# Mutating a minibinder against an Actinomycetes SCP2 domain-containing protein

The target was an SCP2 domain-containing protein from Actinomycetes.

Target sequence: MTSPIFFSPSWAEAVGKALEAGPDEATLAGKLPEYWDFCNLIRYTYRSSWALGVRDLPAELGGGERYLVVAWGDGHVTDCRIVDGSETADATYVLAADFRDWKALHEGYDALRTVMYRKLLLERGDLLEFFKAIYFFVESLALIAKVPTSFPANAEALAPT

Starting binder: NDDDDKKDFKKKLDKFHKKLEKSDKKHKKEVKKNKKMSKKEIYKILLDVFYDLFEDFLESLED

Nothing here was measured; every structure and outcome is a computed prediction.

## Step 1: D48Y/Y51K/F54Y

On the binder's second helix, Asp48 formed a salt bridge with target Arg118. Tyr51 lay against the target's Val115, Met116, Arg118, Leu121 and Phe131, and Phe54 against its Leu112, Met116, Phe131, Ile134 and Tyr135. Predicted affinity decreased sharply. The model could not place the variant reliably. Losing a charge pair while adding polar groups to a greasy surface probably hurt, though the three effects could not be separated.

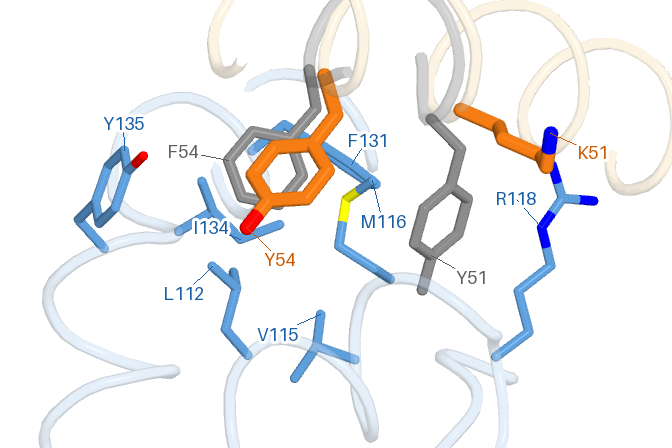
F54Y and Y51K overlaid on the earlier pose near target Met116, Arg118 and Phe131, with old side chains gray, new ones orange and target residues blue. These views use one predicted model apiece and draw its polar contacts as dashes; the text goes by what most predictions agree on, which may be fewer bonds.

## Step 2: F50T

Binder Phe50, also on the second helix, covered target Leu127, Leu128 and Phe131. The mutation was predicted to impair binding severely. Threonine reached only Phe131, and was likely too short and polar to fill this hydrophobic space.

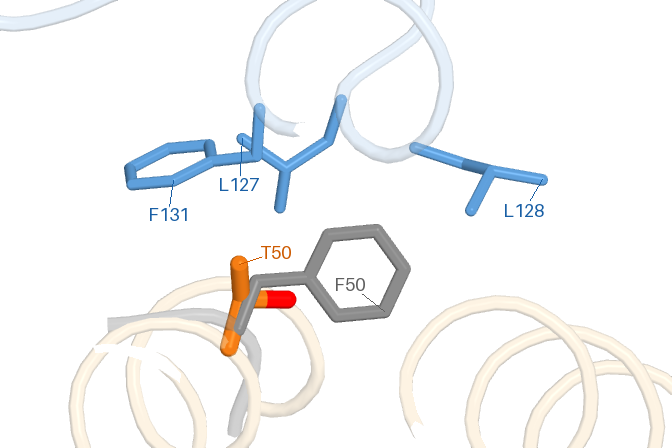
F50T beside target Leu127, Leu128 and Phe131.

## Step 3: H17F/L47S

His17, on the binder's first helix, touched target Phe38 and Lys132 and hydrogen-bonded to the latter's backbone. Binder Leu47 met the target's Leu121, Leu122, Leu127 and Phe131. Predicted affinity increased, and this became the working design.

Phe17 kept both neighbors without the hydrogen bond, while Ser47 touched only Leu127. Binder Tyr51 gained a hydrogen bond to the target's Leu122 backbone. Perhaps serine made room for it, or phenylalanine suited Phe38 better; neither mutation was tried alone.

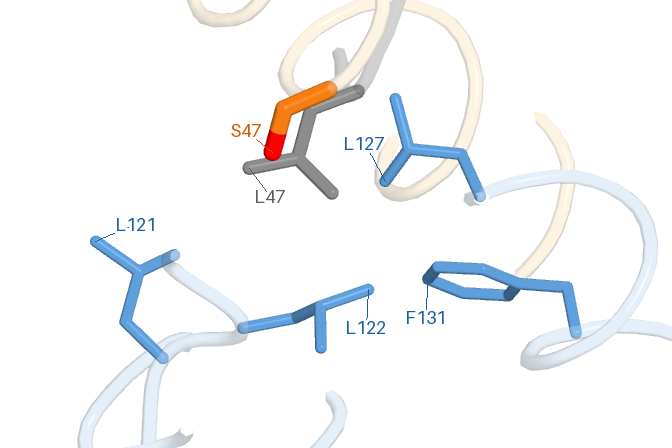
L47S among target Leu121, Leu122, Leu127 and Phe131.

## Step 4: E21K/Y51F

Binder Glu21 rested on target Leu128 and paired with Lys132, while Tyr51 had its new backbone bond. By the model, this variant was far less likely to bind. No dependable pose emerged. Lysine could have repelled Lys132, and phenylalanine lacked the bonding hydroxyl, so either might have been responsible.

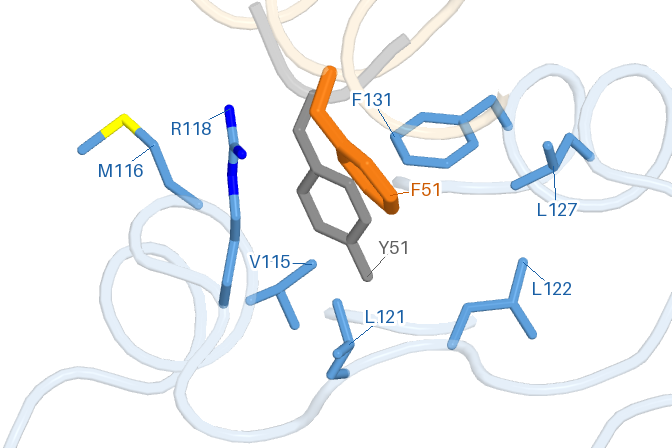
Y51F overlaid on the earlier pose near target Arg118, Leu121, Leu122 and Phe131.

## Step 5: L20A

Leu20, on the binder's first helix, leaned on target Phe131. Trimming it was predicted to destabilize the complex greatly. Alanine only grazed target Leu128, and binder Glu21 lost its salt bridge. Binder Phe16 picked up contact with Phe131, but apparently could not replace leucine's bulk.

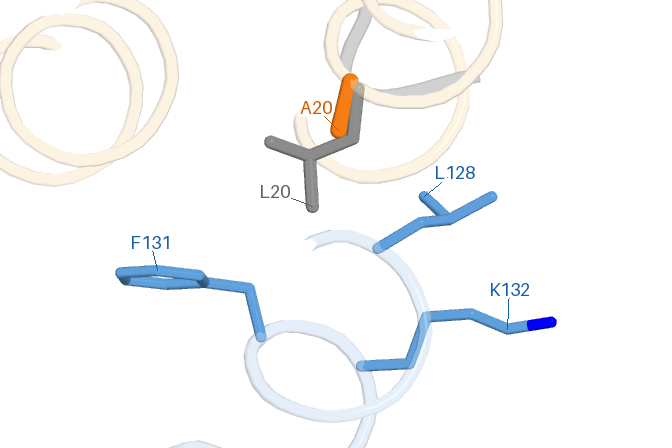
L20A near target Leu128, Phe131 and Lys132.

## Step 6: E21L/D52S

Both binder acids formed salt bridges, Glu21 with target Lys132 and Asp52 with target Arg118. A large decrease in predicted affinity followed. Leu21 hardly reached target Leu128, and Ser52 just brushed Arg118. The lost charge pairs were the likely cause, in unknown proportions.

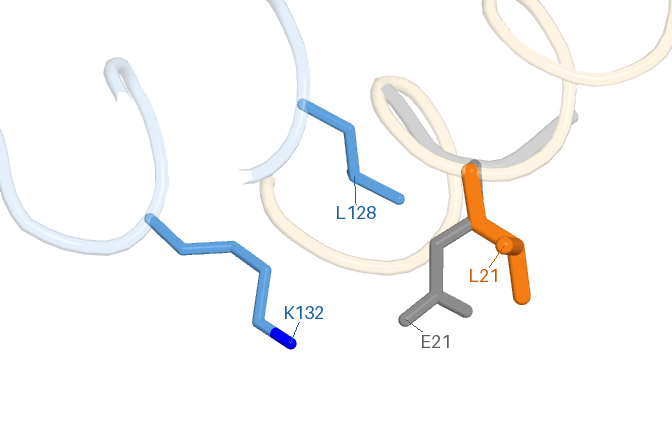
E21L beside target Leu128 and Lys132.

## Step 7: D52I/F54R

Binder Asp52 paired with target Arg118, and Phe54 nestled among the target's Leu112, Met116, Phe131 and Ile134. Together these mutations were predicted to impair binding heavily. The binder's placement became uncertain, plausibly because a salt bridge vanished just as a charge entered a hydrophobic patch.

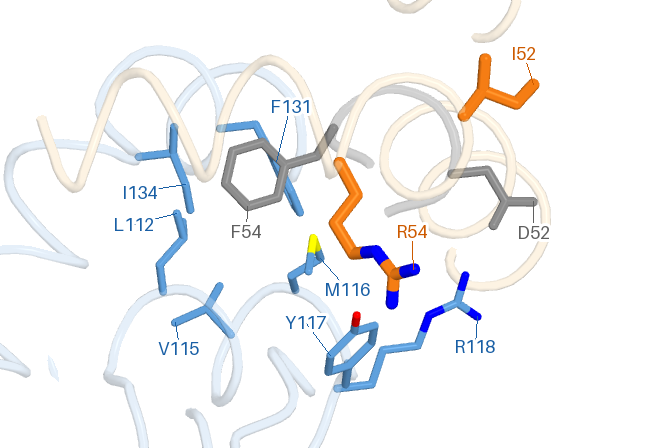
F54R and D52I overlaid on the earlier pose near target Leu112, Met116, Arg118 and Phe131.

## Step 8: K25A/Y51M

Binder Lys25 had no lasting target contact, whereas Tyr51 touched the target's Val115, Arg118, Leu121 and Phe131 and bonded to its Leu122 backbone. The model judged binding much less likely. Ala25 made no steady contact either, but the binder adopted another pose, with Met51 against target Phe131 and Lys132. Tyrosine may have been holding the original orientation.

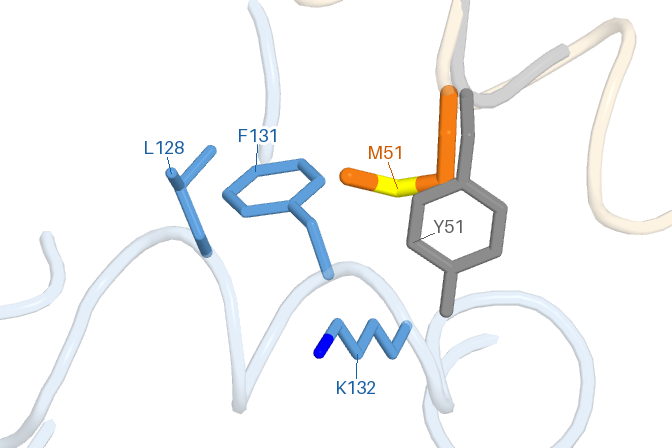
Y51M near target Leu128, Phe131 and Lys132, with the old binder overlaid on the new pose.

## Step 9: K44R/Y51S

Binder Lys44 made no consistent contact, unlike Tyr51 in its site by target Leu121. Predicted affinity fell steeply, and the model settled on no trustworthy arrangement. Serine kept a hydroxyl but probably lacked the reach and packing surface of tyrosine; Arg44's share was unknown.

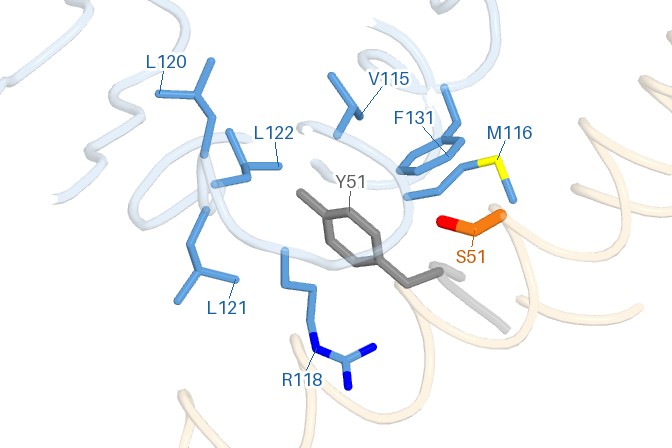
Y51S near target Arg118, Leu121, Leu122 and Phe131.

## Step 10: F17N/Y43F

Binder Phe17 touched target Phe38 and Lys132. Binder Tyr43 lay along the target's Glu123, Arg124, Gly125 and Leu127, hydrogen-bonding to the Gly125 backbone. The pair was predicted to destabilize the complex substantially. Asn17 scarcely met Lys132, while Phe43 contacted target Leu122, Glu123 and Leu127 without the bond. Both losses may have mattered.

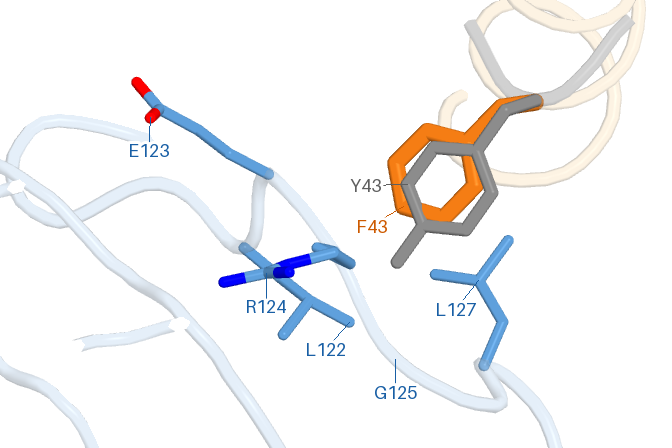
Y43F along target Leu122 to Gly125 and Leu127.

## Step 11: D24Y

Asp24, on the binder's first helix, sat against target Leu128. With tyrosine there, the model found binding far less likely. Tyr24 still touched Leu128, while the distant binder Phe9 lost target Tyr35. These contacts did not explain so large an effect.

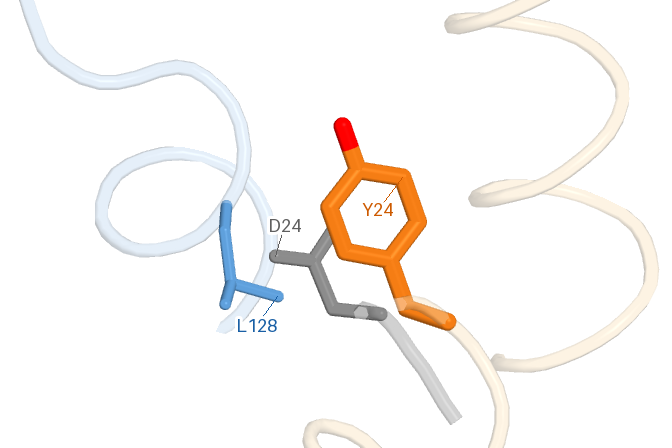
D24Y beside target Leu128, with the old binder overlaid on the new pose.

## Step 12: Y43L

Binder Tyr43 ran along target Glu123 to Gly125, bonding to that backbone, and touched Leu127. Predicted affinity decreased greatly. Leucine retained only Leu127, and binder Phe54 and Leu58 lost target Met116. Without the ring and hydroxyl, the second helix seemed less well seated.

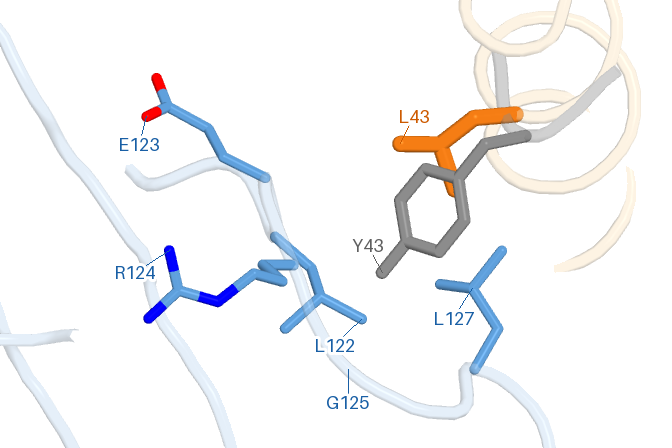
Y43L near target Glu123, Gly125 and Leu127.

## Step 13: Y51M

This time only binder Tyr51 changed, giving up the ring against target Leu121 and Phe131 and the bond to Leu122. That was predicted to impair binding drastically. No convincing pose was found, suggesting that this mutation alone could account for step 8.

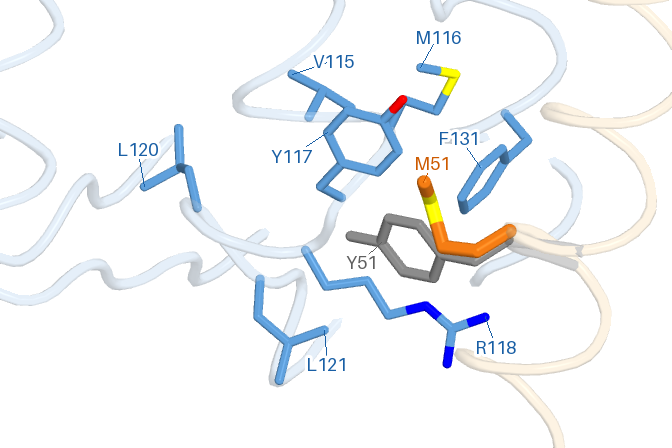
Y51M overlaid on the earlier pose near target Val115, Arg118, Leu121 and Phe131.

## Step 14: L58D

Leu58, late in the binder's second helix, contacted target Leu112 and Met116. Aspartate was predicted to stabilize the complex and joined the working design. It stayed against Met116 and hydrogen-bonded to target Tyr135, which binder Phe54 now touched too. At the rim of the hydrophobic patch, an acceptor for the tyrosine hydroxyl apparently outweighed leucine's packing.

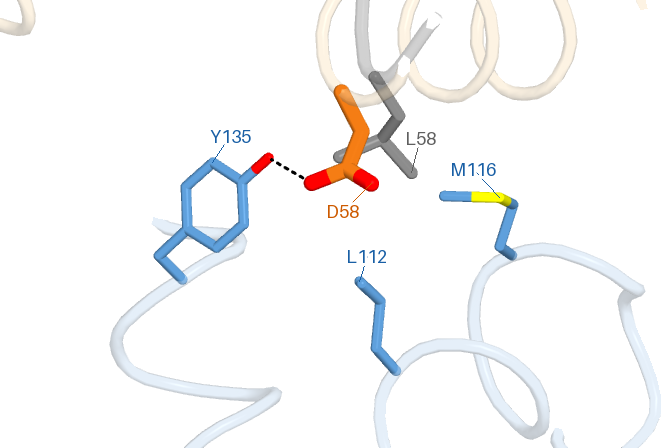
L58D beside target Leu112, Met116 and Tyr135.

## Step 15: N1S/F16Y/F50M

In the binder, Asn1 had no steady contact, Phe16 only skimmed target Phe131, and Phe50 covered target Leu127, Leu128 and Phe131. Predicted affinity increased, so all three mutations were carried forward.

Ser1 stayed clear of the interface. Tyr16 packed against target Phe131 and Ile134 and hydrogen-bonded to the Phe131 backbone. Met50 retained Leu128 and Phe131, presumably supplying the hydrophobic reach that threonine had lacked. The new bond was a plausible benefit, but no mutation was isolated.

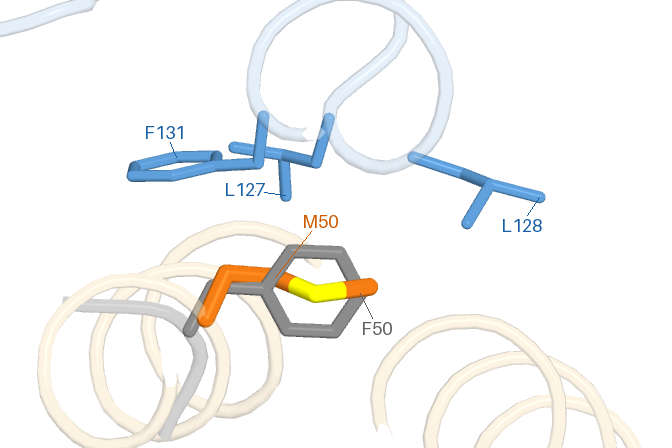
F50M beside target Leu127, Leu128 and Phe131.

## Step 16: Y43F

Binder Tyr43 still touched target Glu123, Arg124 and Leu127 and bonded to the Gly125 backbone. By the model, removing its hydroxyl made binding less likely, so tyrosine stayed. Phe43 kept those packing partners and added Leu122, pointing to the missing hydrogen bond as the cost, although binder Tyr16, Leu46 and Met50 also lost contacts.

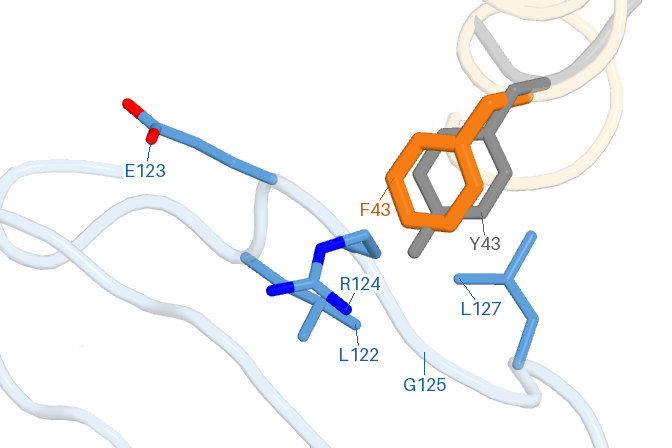
Y43F against target Leu122 to Gly125 and Leu127.

## The final design and what the target favors

The best design came from step 15 and carried N1S/F16Y/H17F/L47S/F50M/L58D. Its predicted affinity was far higher than the starting binder's, with a confidently modelled interface.

Final binder: SDDDDKKDFKKKLDKYFKKLEKSDKKHKKEVKKNKKMSKKEIYKILSDVMYDLFEDFDESLED

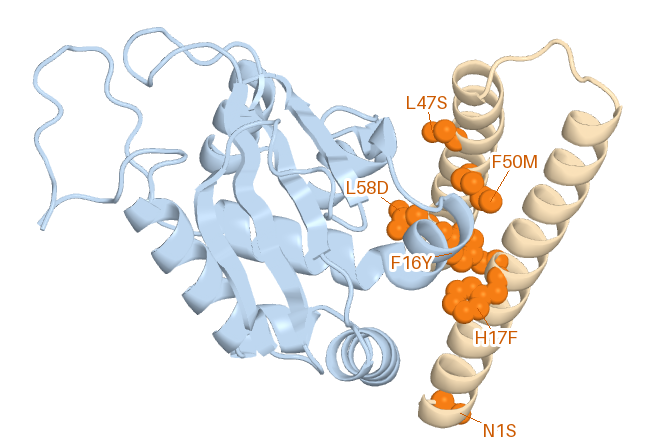
The final complex, with the target pale blue, the binder pale orange and mutated side chains as orange spheres.

The predictions favor sizeable nonpolar side chains around target Phe131: leucine at binder position 20, methionine or phenylalanine at 50, and phenylalanine at 54. Binder Phe9, Leu13 and Phe17 extend that packing over target Phe38.

They also favor tyrosines that both pack and bond to the target's backbone, with binder Tyr43 reaching Gly125, Tyr51 reaching Leu122 and Tyr16 reaching Phe131. Every variant replacing Tyr43 or Tyr51 fared worse, while Tyr16 and the small Ser47 were supported only in combination with other mutations.

Around the edges, the model prefers acids: binder Asp58 for target Tyr135 and, on evidence from combined mutations, Glu21 for Lys132 and Asp48 and Asp52 for Arg118. The predictions argue against shrinking binder positions 20 or 50, putting tyrosine at 24 and, less directly, breaking those salt bridges or placing positive charge at 51 or 54.